The starting design was a 65-residue minibinder that rested its first and third helices against a DUF3630 domain-containing protein from Alteromonadales.

Target sequence: MGFPSNYFGSVPAPKLIIYRRKAMLKWPVVVKYQRDVELFLLDNQTQWNEHHLIEAQPPELIIDSCGDCFQWHNNSWRISDDKIRLEHLVSLIRYYAQIEGHCCTAKLGAKDYQQAFEIIAYLNQQ

Starting design: GPTPEYLAEKQAFRYRVAAYKAAMKFYREFTPEQVIEMLRRRYPEATEENMRGIAGVVRRVMAAQ

Folding the sequences together gives this model.
């Protein structure tokens, strides 16, 4: 239930802050731009640093390996709301595979985020 | 198979990647305009739209150095 921020001047006990696990971005991540079907798989921060300078527009979605959604703001990562629904990620993967020219994409599925990311990695290598 | 629009966007992206690499290679020795002109000569088939993307990346990347 935390709406915590050291920015708002609350003086919480330091050990409470230490006890809370920070949301950490888990590599690789998937990036999607508005009105673009392609899903870009990026393996690390260096690849992101290059990628966001190559693209002028901000991404529509940035999703980590665990399905958490992120934003890149003021040169830092910020976790957004809830995770992307797996079925939504699978629908994005199907569109991407279809545009790349793969057959039988309607049956393409993933049981978890790991499988979804493995499919994206395969598509990125084609 | 892939649509012509999708293929064009992939090619435009490849030009932007090339622009990034050239900017990083040459930012100490050349101006952005010189790098853009080098890329124009290297890719004579690039459209004006492609060259606008190239120029944008070169300027943005070199300003960040």
């Amino acid at each position: 239930m935390g709406f915590p921020s050291n920015y708002f001047g609350s003086v919480p006990a330091p050990k409470l802050i230490i006890y809370r696990r920070k949301a950490m971005l888990k590599w690789p991540v998937v990036v999607k731009y508005q009105r673009d079907v392609e899903l870009f798989l990026l393996d690390n921060q260096t690849q992101w640093n290059e990628h966001h300078l190559i693209e002028a527009q901000p991404p529509e979605l940035i999703i980590d390996s665990c399905g958490d959604c992120f934003q890149w703001h003021n040169n830092s990562w910020r976790i957004s709301d809830d995770k992307i629904r797996l079925e939504h990620l699978v629908s994005l993967i199907r569109y991407y595979a279809q545009i790349e020219g793969h057959c039988c994409t309607a049956k393409l599925g993933a049981k978890d985020y790991q499988q979804a990311f493995e499919i994206i990695a395969y598509l990125n290598q084609q | 198979g892939p649509t012509p629009e999708y293929l064009a966007e992939k090619q435009a992206f490849r030009y932007r990647v090339a622009a990034y690499k050239a900017a990083m290679k040459f930012y100490r020795e050349f101006t952005p305009e010189q790098v853009i002109e080098m890329l124009r000569r290297r890719y004579p088939e690039a459209t004006e739209e492609n060259m606008r993307g190239i120029a944008g990346v070169v300027r943005r990347v070199m300003a960040a150095q």

All structures and binding changes described here were predicted computationally, and none was observed.

At one end of the interface, binder P2, Y6 and K10 converged on target E100. Further along the first helix, F13 lay against target F40, H51, I54 and E55, and R16 formed a salt bridge with that same E55. At the other end, binder V17 and Y20, with V57 and R60 of the third helix, gathered around target L53 and I54. This design served as the first lead.

With K10→Q introduced, the predicted verdict for binding was impairment. The lysine had formed a salt bridge with target E100, and the variant could not be placed reliably. Glutamine can donate hydrogen bonds but carries no charge, suggesting that the electrostatic pairing mattered.

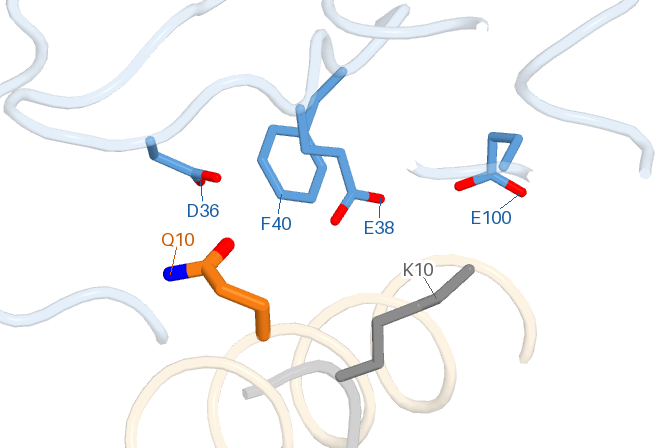
K10→Q, with the old side chain in gray, the new one in orange, and target D36, E38, F40 and E100 in blue. Dashes in these pictures mark polar contacts in a single prediction; the discussion ignores those that don't recur across predictions.

Checked computationally, Y6→K looked like a downgrade. The tyrosine had leaned on target I99 and E100 and hydrogen-bonded to the latter, whereas the variant had no dependable binding mode. A positive charge near that glutamate was apparently a poor substitute for the ring and its hydroxyl.

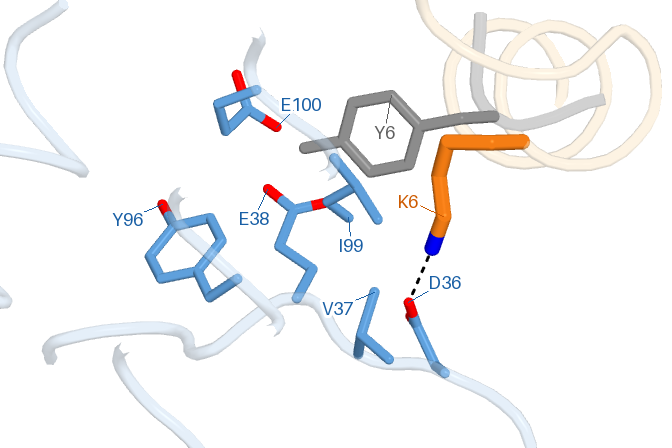
Y6→K beside target E38, Y96, I99 and E100.

With R60→Y, predicted binding came out weaker than for the current lead. The arginine had hydrogen-bonded to the backbone of target L53 and I54 and touched A56. The variant's placement was uncertain, but a rigid tyrosine probably could not reproduce bonds made by arginine's flexible chain and multiple donors.

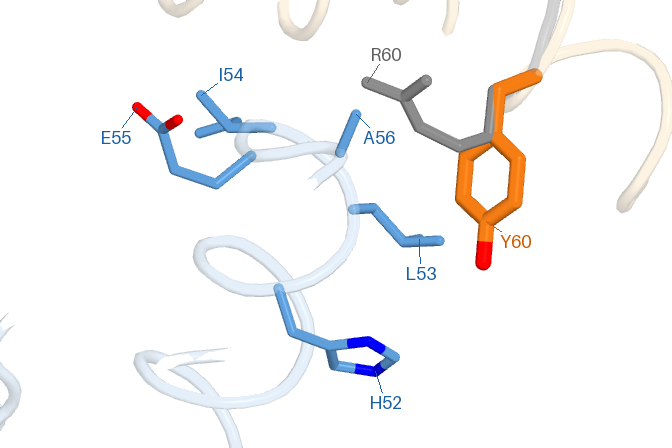
R60→Y, overlaid on the earlier pose, near target L53, I54 and A56.

There was reason to expect that F13→M with Y20→A weakened binding. Both rings had covered hydrophobic target surface, F13 at F40 and I54, and Y20 at L53 and I54. No convincing complex emerged without them, although the cost could not be apportioned between the two.

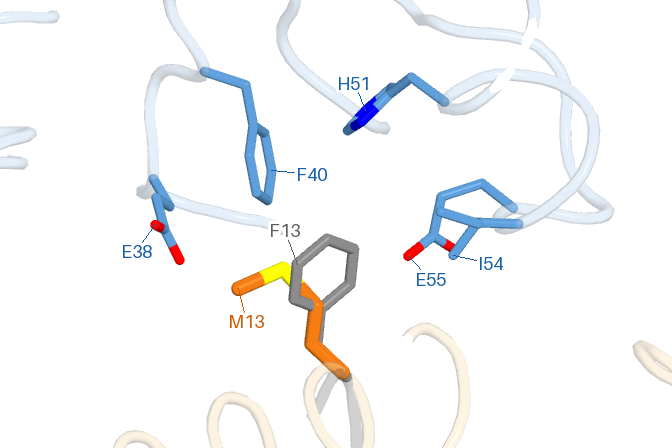
F13→M, overlaid on the earlier pose, near target F40, H51, I54 and E55.

When G1→L and F13→L were introduced, the computed verdict was impairment. The terminal glycine had only grazed target I99 and G101, while F13 was central to the interface. The variant found no clear seat, perhaps for want of the flat ring, though added bulk at the terminus could also have contributed.

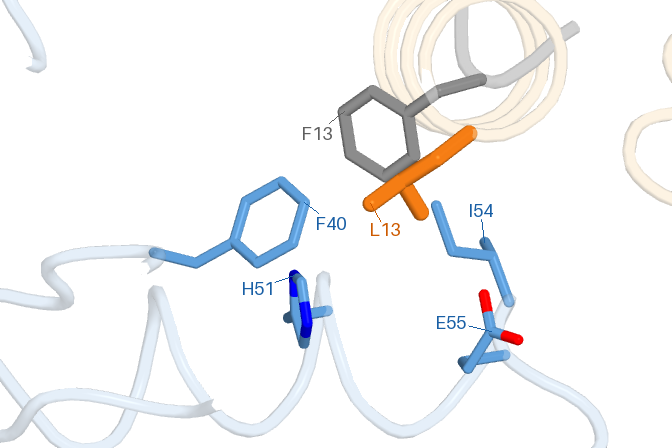
F13→L beside target F40, H51, I54 and E55.

In the calculations, P2→G with Y6→I looked like a downgrade. Both original residues had touched target E100, and the variant's position was unresolved. Glycine may have loosened the binder's opening loop, and isoleucine could not supply tyrosine's hydrogen bond.

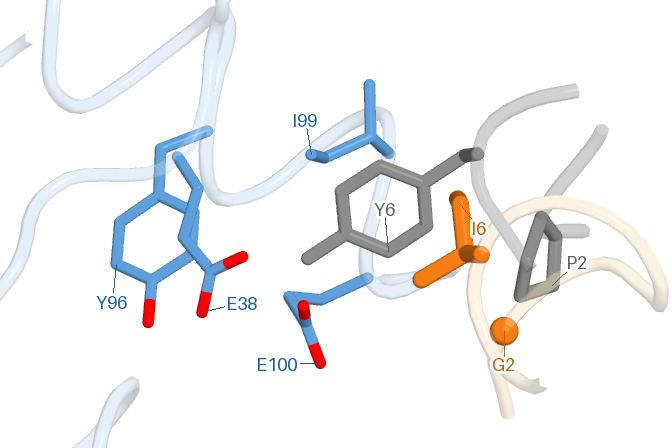
P2→G and Y6→I near target E38, Y96, I99 and E100.

With Y20→F and M24→K, modelled binding came out stronger than for the current lead. F20 retained the contacts with target E50, L53 and I54, so the hydroxyl seemed dispensable, and binder V61 newly met target L53. Neither side chain at position 24 engaged the target consistently. The two effects could not be separated, and both replacements were carried forward.

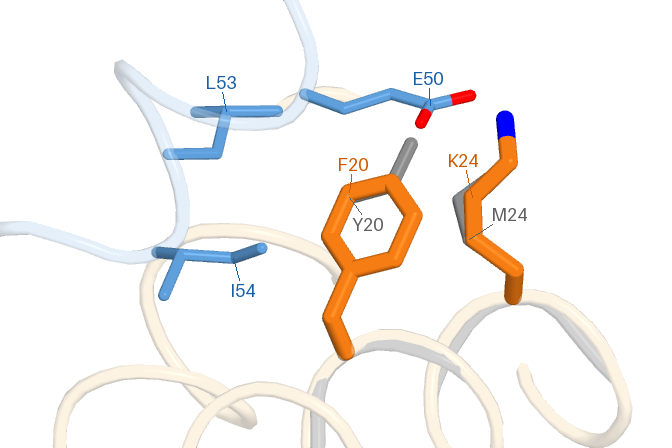
Y20→F and M24→K, shown with target E50, L53 and I54.

There was reason to expect that V57→Y made binding much weaker. The compact valine had sat against target I54, and the variant lacked a credible bound arrangement. Tyrosine was probably too large for a spot already shared with neighbouring binder side chains.

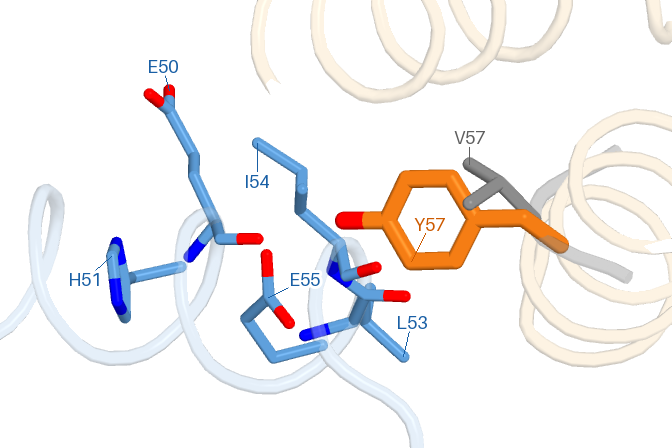
V57→Y, overlaid on the earlier pose, near target E50, L53 and I54.

Once E9→K was introduced, the predicted verdict was a large improvement. This first-helix glutamate had placed its negative charge near target D36, whereas lysine hydrogen-bonded to the backbone of target R35. Relief of repulsion beside an acidic loop, together with the new bond, plausibly explained the gain. K9 was retained.

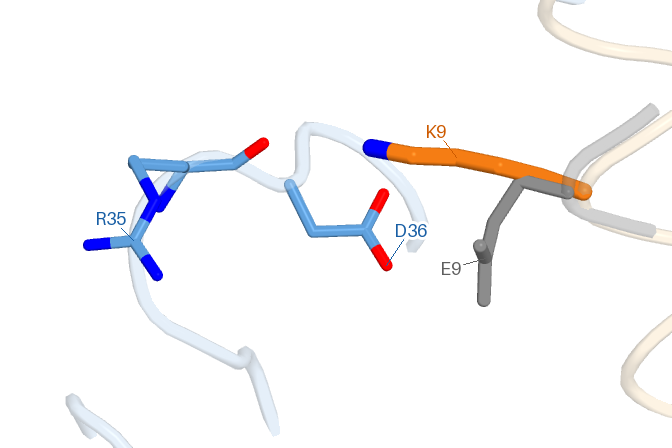
E9→K beside target R35 and D36.

Checked computationally, F13→H looked like an upgrade, and it joined the current lead. Histidine stayed against target F40 and E55, gave up the contacts with H51 and I54, and added a hydrogen bond to E55. Binder V17 also regained contact with target I54. A flat ring with a polar edge appeared to suit this partly aromatic, partly acidic site.

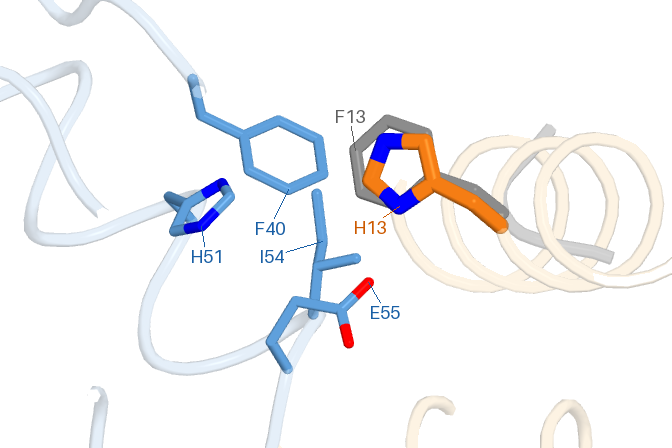
F13→H beside target F40, H51, I54 and E55.

With F20→Y and R60→I, predicted binding came out far weaker than for the current lead, and the complex was poorly defined. The first replacement restored a hydroxyl to the ring covering target E50, L53 and I54. The second removed the donors to the target backbone, a likely liability given R60→Y, though not isolated here.

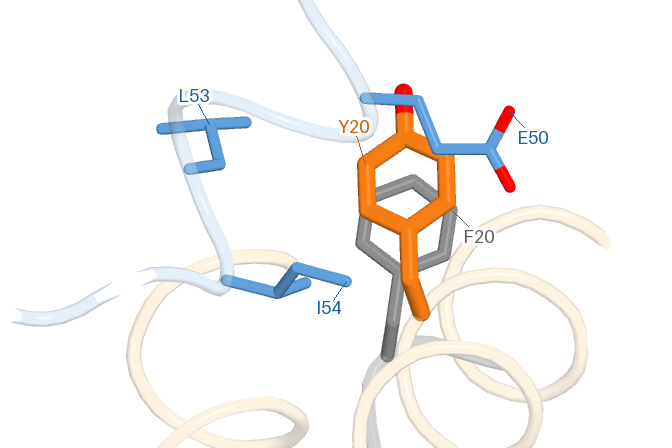
F20→Y beside target E50, L53 and I54.

There was reason to expect that R60→L alone weakened binding greatly. Leucine might have preserved nonpolar contact with target A56, but its side chain could not bond to the backbone of L53 or I54. The variant had no trustworthy placement, reinforcing the inference that arginine's polar tip anchored this end.

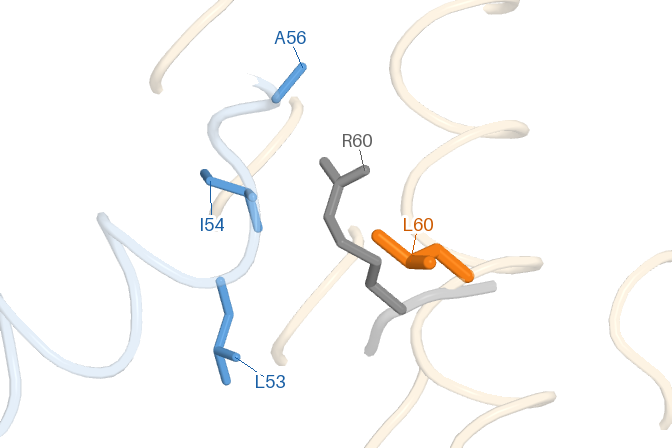
R60→L beside target L53, I54 and A56.

When E49→D was introduced, the computed verdict was essentially no change. Neither acid at this third-helix position made lasting contact with the target, and shortening the side chain preserved its charge. The current lead kept E49.

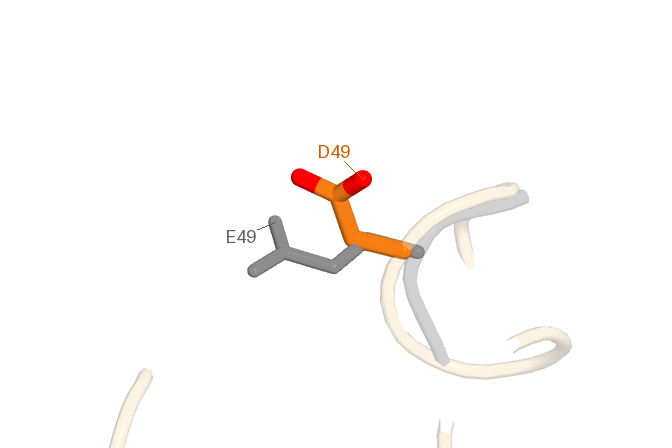
E49→D, with no target residue close enough to be drawn.

As modelled, Y6→L with R60→W looked like a severe downgrade and gave no settled complex. Leucine could not hydrogen-bond to target E100 as tyrosine had, and tryptophan was unlikely to match arginine's hold on the target backbone. Both ends of the interface may therefore have suffered.

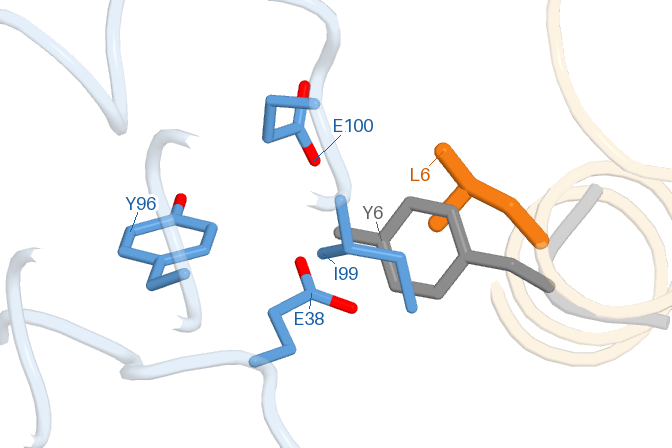
Y6→L, overlaid on the earlier pose, near target E38, Y96, I99 and E100.

With Y15→N and M62→I, predicted binding came out stronger than for the current lead, and both were kept. Neither position, in the first and third helices respectively, touched the target steadily before or after. Binder R60 gained packing against target L53 but lost its bond to the I54 backbone. These contacts did not explain the improvement.

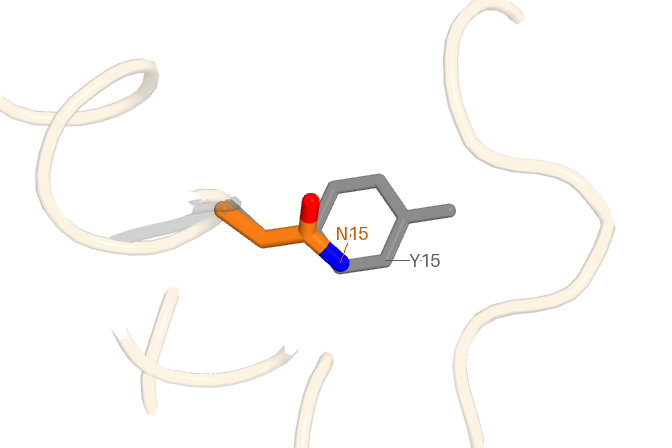
Y15→N, with no target residue near enough to appear.

There was reason to expect that V17→W made binding much weaker. Tryptophan kept valine's contact with target I54 and also reached E50, so lost contacts did not account for the result. As with V57→Y, a large ring may have crowded the space around target I54.

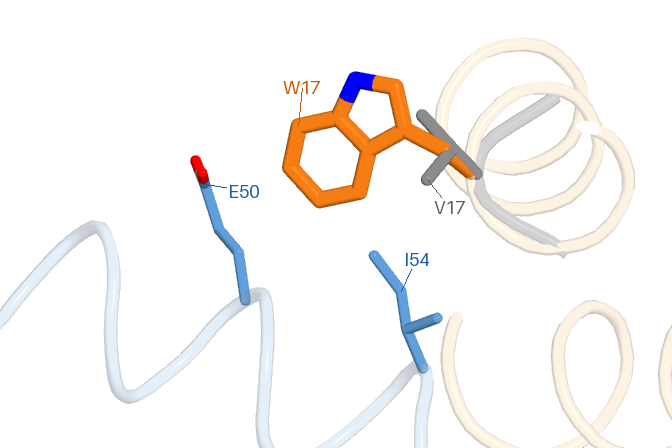
V17→W beside target E50 and I54.

With P2→Q and Y6→W introduced, the predicted verdict was impairment. Q2 still touched target E100 and added a hydrogen bond to it. W6 extended tyrosine's packing, by then on target E38, I99 and E100, to V37 but lost the bond to E100. Binder K9 exchanged its bond to target R35 for salt bridges with D36 and E38. The added interactions apparently did not repay those lost, although the cause remained unclear.

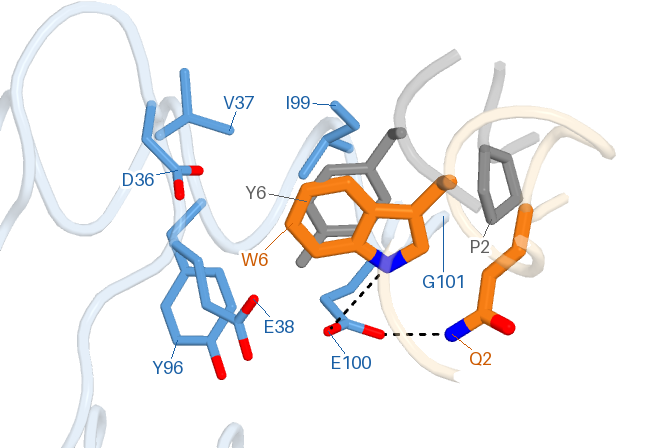
P2→Q and Y6→W near target V37, E38, I99 and E100.

Checked computationally, R16→H with F20→W looked like a major downgrade, leaving the binder's orientation in doubt. The shorter, mostly neutral histidine was unlikely to sustain arginine's salt bridge with target E55, and tryptophan may have overfilled phenylalanine's place against target E50, L53 and I54.

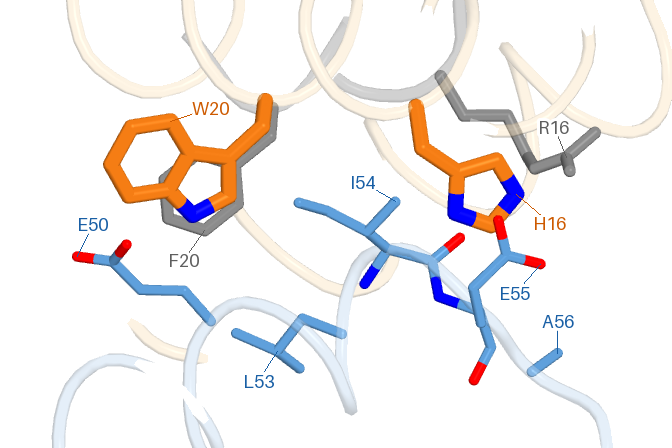
R16→H and F20→W, overlaid on the earlier pose, near target E50, L53, I54 and E55.

With Y6→V and F20→W, modelled binding came out far weaker than for the current lead, again without a reliable complex. Valine lacked tyrosine's reach toward target I99 and its bond to E100, while tryptophan enlarged the ring facing target L53 and I54. Because neither was tested alone, their shares were unknown.

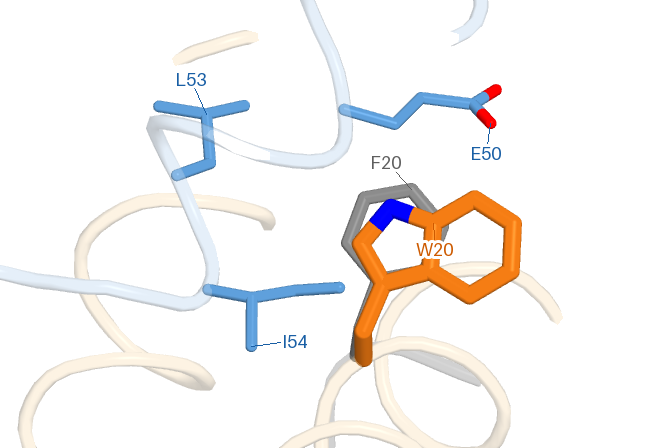
F20→W beside target E50, L53 and I54.

The best design overall carried E9→K, F13→H, Y15→N, Y20→F, M24→K and M62→I. It was predicted to bind far better than the starting design, through a confidently modelled interface.

Final design: GPTPEYLAKKQAHRNRVAAFKAAKKFYREFTPEQVIEMLRRRYPEATEENMRGIAGVVRRVIAAQ

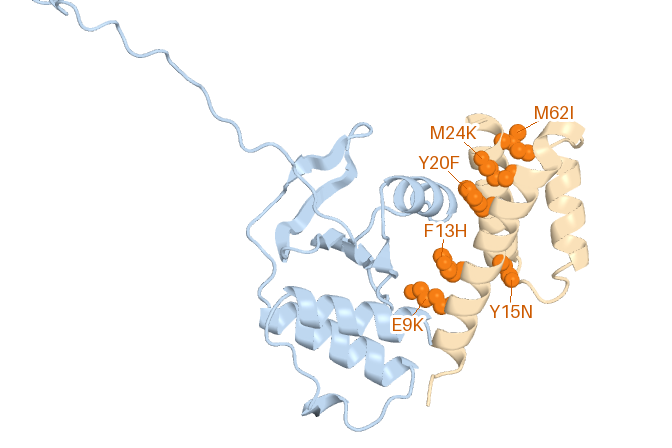
The final complex, with the target in pale blue, the binder in pale orange, and side chains that differ from the start as orange spheres.

Taken together, the predictions favoured a binder that met the target's acidic residues with positive charges and hydrogen-bond donors. Binder Y6 and K10 held target E100, K9 bonded to the backbone beside target D36, and H13 and R16 engaged target E55, with the histidine ring also covering F40. Around target L53 and I54, they favoured closely fitted nonpolar side chains, namely binder F20 and the valines at 17, 57 and 61, with R60 bonding to the target backbone. They disfavoured an acid at binder position 9, loss of the charge at 10, large aromatic rings at 17 or 57, and every variant that gave up Y6 or R60.